The binder covered a surface of a Rhizobiaceae response regulatory domain-containing protein made up of a helix, the neighbouring strand and nearby loops. Exposed leucines and an isoleucine formed a hydrophobic patch there, bordered by acidic side chains. All structures and effects on binding described here were predictions, obtained by evaluating modelled interfaces rather than by experiment.

Target sequence: MTYKILIVEDQLLIALHIEDAVMALGHDVVGIAANSQDAMKYAQDCEIALVDVQLQDGITGPTIGAALAQSGATVLFMTANPDLLGEGVPGTLGVISKPIFDLELVGAIQFAADLRSGGDALAPERFKRFEN

Starting binder, a 69-residue minibinder: QRDRRRERRERFRALIRRVLRANKGGSPEQQRRLFELYKAYRERLRNGEDDEASAEEFVAAVRAFIRAQ

Predicted starting complex, target first:
């Protein structure tokens, strides 16, 4: 399956790196957003969202992720400070802490895609799945 | 024609990476301007506007950004 993936990240080199992994897996990058306003433009077109917690407009990633999940997206977080998410964000899949190695990034995207397809892919070891 | 479009996209991404690595000590404003430029480029690609003229416009904008450093 080819999924429409939104990247919510305000550091362009990191966003380009994530974009490379998404495209290498055969998925479609629908956009790259650096803040809440940009991210919400894709809410109706996004199937999977890769969301940083801290962005240009503050610690807005959790709110963005929750809103995208309510619109039907599979949301995972990538952050240097997973403690900012506490016990998790309702409706979202989970979090992996930065720095993220290439294998972990690919594995996290594959896990999210497989969950949407009904597959059994294992999450990367450093991925913390939220309870829901 | 598809190969030429793909080569243009790959070259532009390589140019952006080169500028970002060279300008890693630049101001937050300069880094934000590059991010906005790349977002605009991405949106044009999604709208099917990936012809040679569009690519030249973005390359010129990046080169103007470099000279302003």
């Amino acid at each position: 399956m080819t999924y429409k993936i939104l990247i919510v990240e305000d550091q362009l080199l990191i966003a380009l790196h994530i974009e490379d992994a998404v495209m290498a897996l055969g998925h479609d990058v629908v956009g790259i957003a650096a803040n809440s306003q940009d991210a919400m433009k894709y809410a109706q077109d996004c199937e999977i969202a890769l969301v940083d917690v801290q962005l240009q407009d503050g610690i807005t990633g959790p709110t963005i992720g929750a809103a995208l999940a309510q619109s039907g997206a599979t949301v995972l977080f990538m952050t240097a400070n997973p403690d900012l998410l506490g016990e998790g964000v309702p409706g979202t899949l989970g979090v992996i802490s930065k720095p993220i190695f290439d294998l972990e990034l690919v594995g996290a995207i594959q896990f999210a895609a497989d969950l949407r397809s009904g597959g059994d892919a294992l999450a990367p070891e450093r991925f913390k799945r939220f309870e829901n | 024609q598809r190969d030429r479009r793909r080569e243009r996209r790959e070259r532009f991404r390589a140019l952006i990476r080169r500028v970002l690595r060279a300008n890693k000590g630049g101001s937050p404003e300069q880094q934000r301007r590059l991010f906005e430029l790349y977002k605009a480029y991405r949106e044009r690609l999604r709208n099917g506007e990936d012809d040679e003229a569009s690519a030249e416009e973005f390359v010129a904008a990046v080169r103007a950004f470099i000279r302003a450093q």

The binder met the target with its first two helices. Every change was made in the binder, and each variant was compared with its parent, the best design up to that point.

Phe35→Thr changed a residue in helix 2 that lay against target Glu9, Asp10, Gln11, Leu12, Ile32 and Ala34. Predicted affinity following the change turned out far lower. The variant could not be placed reliably on the target, probably because a small polar side chain could not fill the space the ring had occupied.

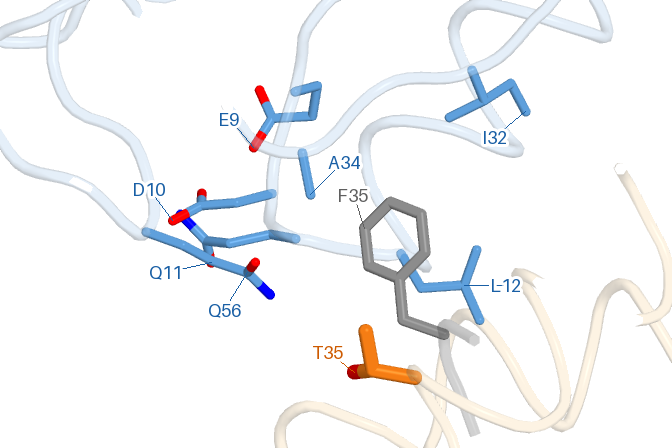
Phe35→Thr laid onto the parent's pose near target Asp10, Leu12, Ile32 and Ala34, with the old side chain gray, the new one orange and target residues blue. These views use one predicted model apiece and draw its polar contacts as dashes; only those that persist from model to model count as bonds in the text.

Lys39→Asp reversed the charge of a helix 2 residue that formed a salt bridge with target Asp38. The variant gave a predicted loss of affinity. The aspartate only grazed target Tyr42, and losing the charge pairing was the likely cost.

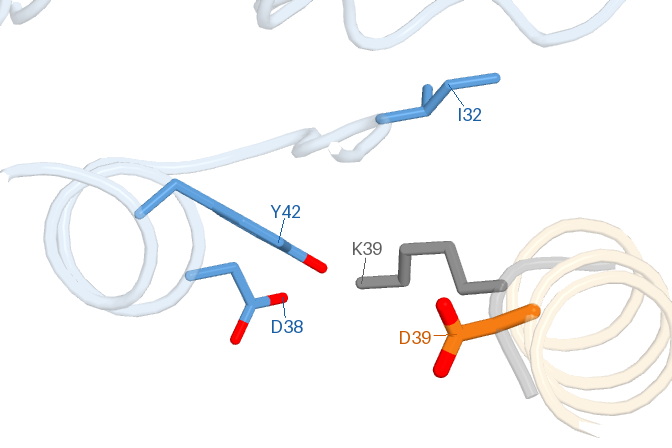
Lys39→Asp with target Ile32, Asp38 and Tyr42.

Tyr38→Val replaced a helix 2 ring that rested on target Leu12, Leu16 and Ile32 and hydrogen-bonded to target Glu19. Set against the parent, its computed affinity came out far behind. No dependable binding pose emerged. Valine presumably lacked both the reach to cover the patch and a polar group for the glutamate.

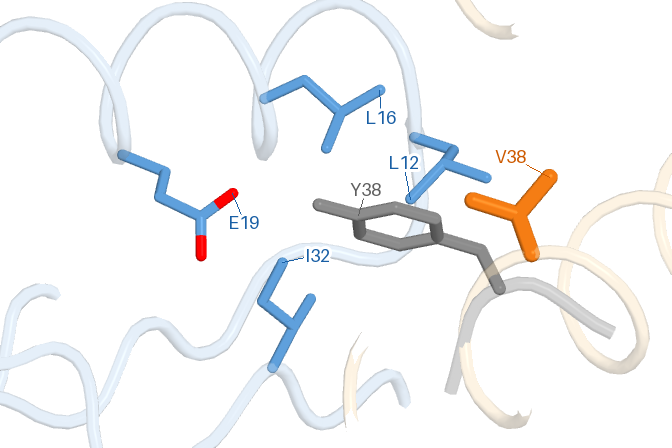
Tyr38→Val with target Leu12, Leu16, Glu19 and Ile32.

Arg46→Leu, further along helix 2, removed a salt bridge to target Asp45 and a hydrogen bond to the backbone of target Val30. The variant's modelled affinity seemed lower than the parent's. Leucine made no lasting contact, suggesting that this edge called for a long polar side chain.

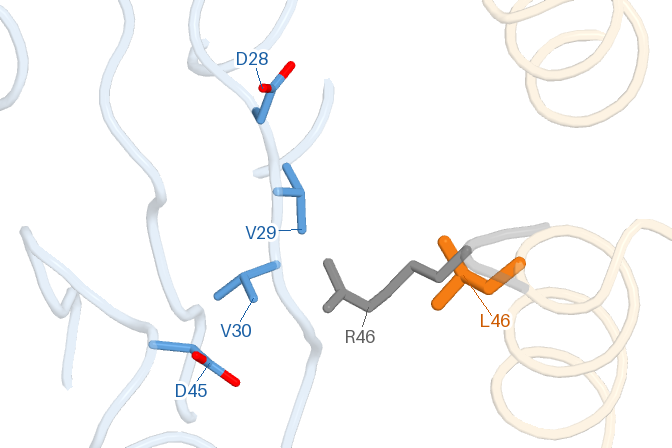
Arg46→Leu with target Val30 and Asp45.

Tyr38→Ile put a somewhat larger aliphatic residue in place of the tyrosine that spanned the hydrophobic patch and target Glu19. In the prediction, it rendered the binder far less sticky toward the target. The pose was again uncertain, so hydrophobicity alone was apparently not enough here.

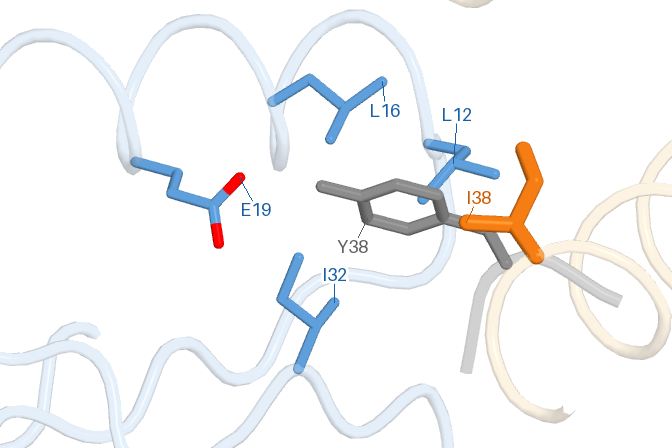
Tyr38→Ile with target Leu12, Leu16, Glu19 and Ile32.

Ile16→Tyr enlarged a helix 1 residue that lightly brushed target Leu12 and Leu16. If tested, the variant would be expected to come out behind the parent. The ring settled against target Leu12, so the contacts did not explain the loss, though its shape may have suited the space poorly.

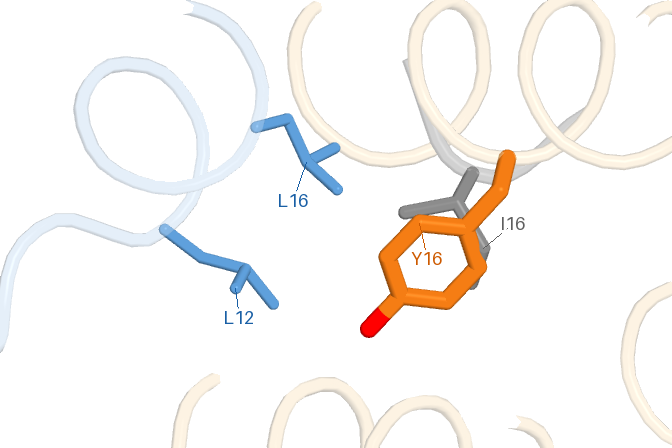
Ile16→Tyr with target Leu12 and Leu16.

Glu10→Arg reversed a charge in helix 1, at a position with no persistent target contact. Predicted affinity turned out higher, and the change was carried forward. Arg10 also stayed clear of the target, while binder Arg17 gained a hydrogen bond to the backbone of target Leu16. A more positive binder may have better complemented the acidic surface.

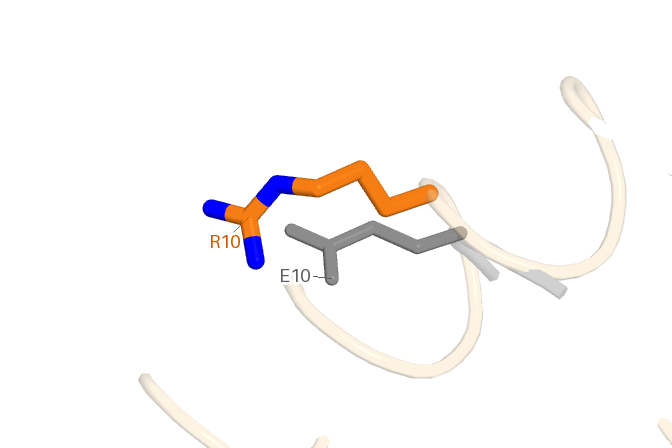
Glu10→Arg, with no target residue close enough to be drawn.

Arg13→Lys and Tyr38→Arg came together. Arg13, in helix 1, had touched target Leu16 and paired with target Asp20, while Tyr38 had covered the patch and bonded to target Glu19. The result was roughly parity in predicted affinity, and the parent was kept. Lys13 held those contacts and added a salt bridge to target Glu19. Arg38 also paired with that glutamate and still touched target Ile32, but left the leucines. Binder Arg42 lost its bonds to target Glu19 and Val29, so gains and losses may have cancelled.

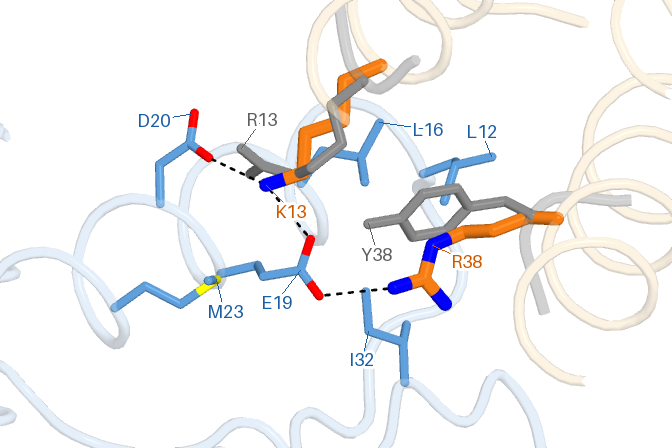
Arg13→Lys and Tyr38→Arg with target Leu16, Glu19, Asp20 and Ile32.

Arg9→Tyr in helix 1 and Gln31→Asn in helix 2 altered residues that had no regular contact with the target. Against the parent, the variant's computed affinity came out ahead, and both changes were kept. Tyr9 hydrogen-bonded to target Glu19, and Asn31 to the backbone of target Asp10 and Leu12, although binder Arg46 lost its salt bridge. Either new residue, or both, could have supplied the gain.

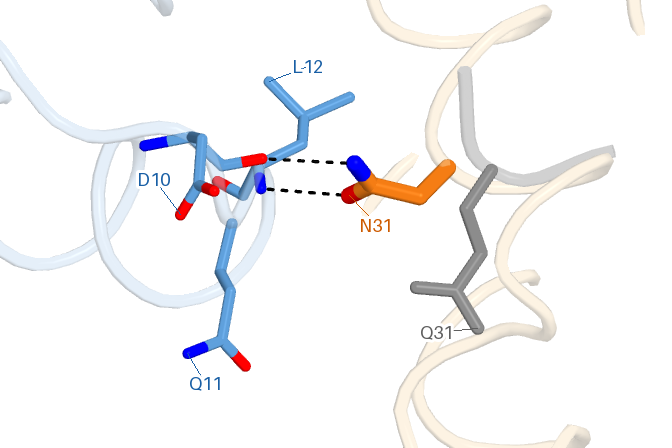
Gln31→Asn with target Asp10, Gln11 and Leu12.

Phe35→Asn replaced the ring that now sat against target Asp10, Leu12, Ile32 and Ala34. Modelled affinity appeared far lower than the parent's. As with threonine, no trustworthy pose was found, reinforcing the inference that this site needed nonpolar bulk.

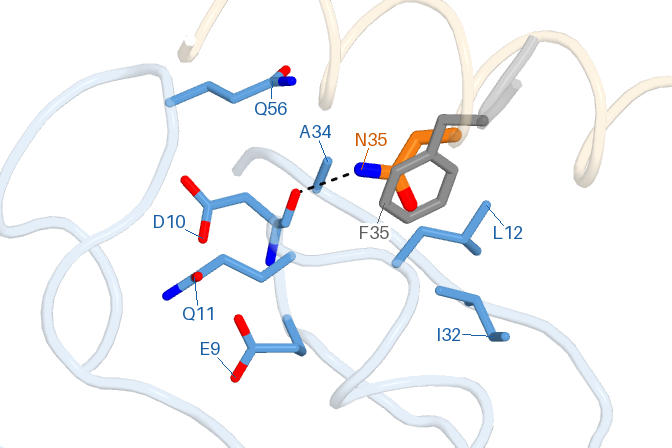
Phe35→Asn with target Asp10, Leu12, Ile32 and Ala34.

Ile16→Tyr was next combined with Arg46→Ala. In this parent, Ile16 lay against target Leu12 and Leu16, and Arg46 just reached target Val30. Together they made the binder far less sticky in the prediction. Tyr16 kept the leucine contacts, Ala46 had no stable partner, and binder Arg17 came away from target Leu16. Both positions had been sensitive to change before, so either could have contributed.

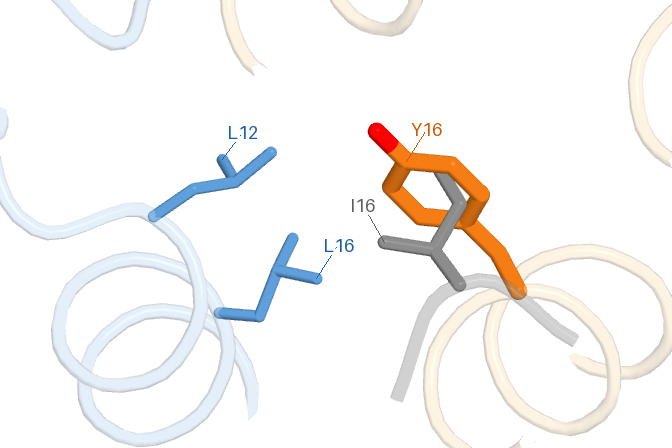
Ile16→Tyr with target Leu12 and Leu16.

Val59→Leu changed a helix 3 residue that made no sustained contact with the target. In a test, the variant would be expected to finish ahead, and it became the parent. Leu59 likewise stayed off the target, but binder Arg2 gained a salt bridge to target Asp28, and binder Arg6 bonded to the backbone of target Met23 and His27. Binder Tyr9 lost its hydrogen bond, and some packing on the target's leucines disappeared. The effect was probably indirect, perhaps through altered packing between the binder's helices.

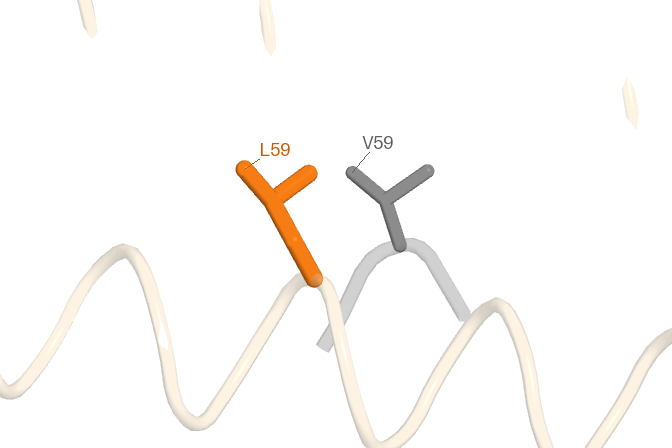
Val59→Leu, with no target residue near enough to be drawn.

Tyr38→Arg was then made alone, replacing a ring that touched target Leu16 and Ile32 and bonded to target Glu19. Predicted affinity turned out far lower. Arginine paired with the glutamate and kept the isoleucine contact, but it left target Leu16, and the new bonds from binder Arg2 and Arg6 vanished. The salt bridge apparently could not replace the ring in this parent. The earlier even result had involved Lys13 and a different parent, either of which might have mattered.

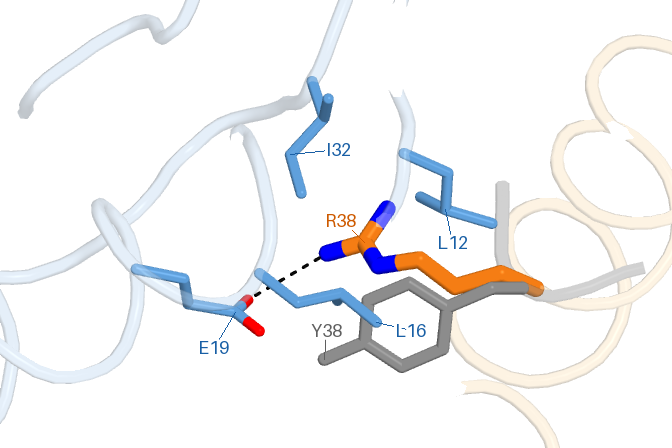
Tyr38→Arg with target Leu12, Leu16, Glu19 and Ile32.

Ile16→Leu moved the branch point of the side chain lying against target Leu12 and Leu16. This brought a predicted loss of affinity. The new leucine touched only target Leu12, and the bonds from binder Arg2 and Arg6 were lost, despite added contacts elsewhere. Taken with the tyrosine result, this suggested that isoleucine's particular shape mattered.

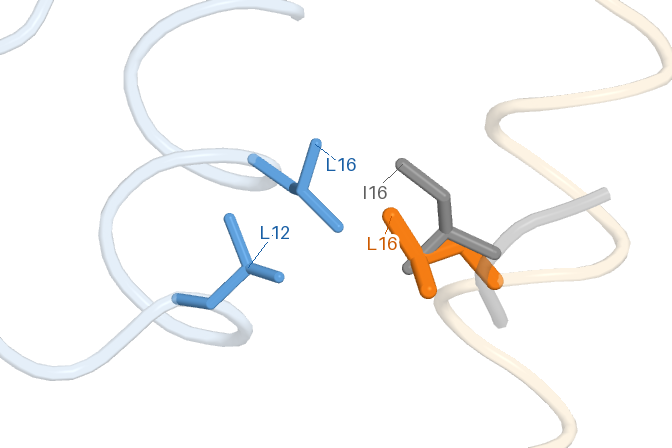
Ile16→Leu with target Leu12 and Leu16.

Tyr38→Gln and Arg42→Leu changed residues on adjacent turns of helix 2. Tyr38 had joined the patch to target Glu19, while Arg42 had paired with the same glutamate, bonded to the backbone of target Val29 and leaned on target Val29 and Ile32. Computed affinity came out behind the parent's. Gln38 touched target Leu12 and Leu16, and Leu42 touched target Gly31. Neither bonded to the glutamate, a plausible cost, although their separate shares were unknown.

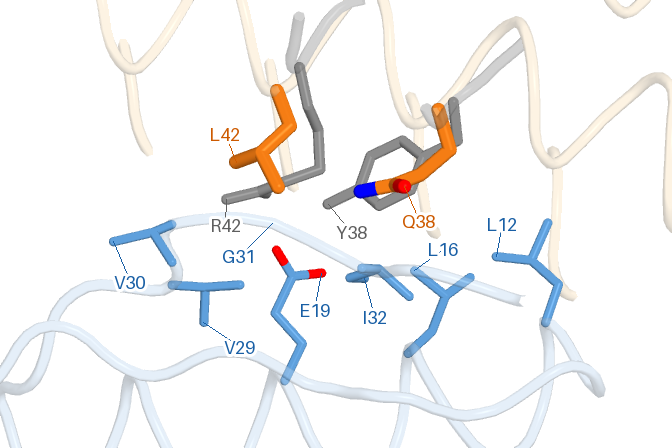
Tyr38→Gln and Arg42→Leu with target Leu16, Glu19, Val29, Gly31 and Ile32.

Lys39→Gln removed the charge paired with target Asp38, alongside Ala61→Gln at a helix 3 position with no regular target contact. The variant's modelled affinity seemed far lower than the parent's. Gln39 hydrogen-bonded to the backbone of target Ile32 instead, Gln61 found no steady partner, and binder Arg2 and Arg6 lost their bonds. Losing the salt bridge fitted the earlier aspartate result, but a disturbance in helix 3 could also have contributed.

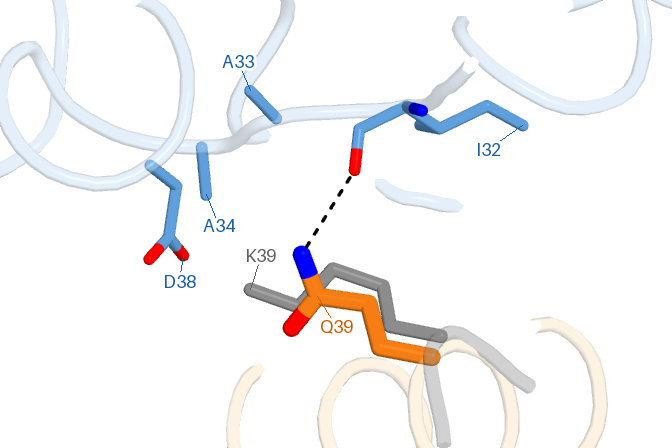
Lys39→Gln with target Ile32, Ala34 and Asp38.

Arg17→Thr was paired with Tyr38→Arg. Arg17, in helix 1, had lain on target Leu16 and formed a salt bridge with target Asp20, while Tyr38 had contacted target Leu16, Glu19 and Ile32. The pair left the binder less sticky in the prediction. Thr17 touched target Leu13, and Arg38 again paired with the glutamate while leaving target Leu16. The drop was smaller than with Tyr38→Arg alone, so threonine seemed to soften that loss, though the contacts did not show why.

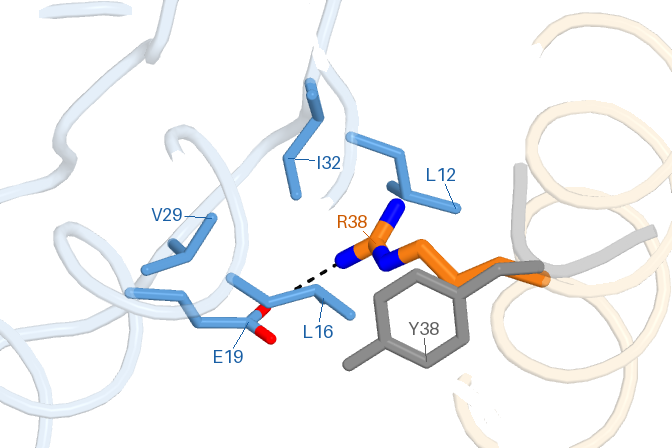
Tyr38→Arg with target Leu16, Glu19, Val29 and Ile32.

The best design overall carried Arg9→Tyr, Glu10→Arg, Gln31→Asn and Val59→Leu. Its predicted binding was far better than that of the starting design, and its interface was modelled with confidence.

Final binder: QRDRRRERYRRFRALIRRVLRANKGGSPEQNRRLFELYKAYRERLRNGEDDEASAEEFLAAVRAFIRAQ

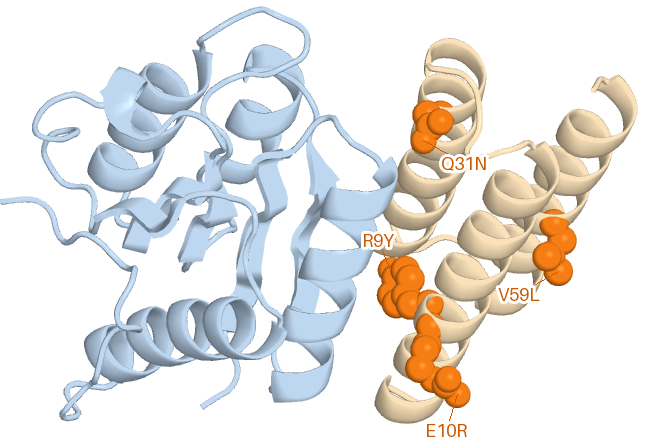
The final complex, with the target pale blue, the binder pale orange and side chains that differ from the start as orange spheres.

The predictions favored a binder with an aromatic centre. Binder Phe35 supplied nonpolar bulk against target Leu12, Ile32 and Ala34, while binder Tyr38 combined a ring on target Leu16 and Ile32 with a hydrogen bond to target Glu19. Beside them, binder position 16 did best as isoleucine against the target's leucines.

Around that centre, the predictions favored long, positive side chains. Binder Lys39 paired with target Asp38 and binder Arg46 with target Asp45, and both fared worse when replaced singly. Binder Arg13, Arg17 and Arg42 met target Glu19 or Asp20, and binder Arg2 and Arg6 reached target Asp28, though none of these was changed alone. Away from the contact surface, arginine at binder position 10 and leucine at 59 helped, as did Tyr9 and Asn31 as a pair. The substitutions to avoid in the binder were small polar residues at 35, aliphatic residues or an unaccompanied arginine at 38, tyrosine or leucine at 16, an acid at 39 and leucine at 46.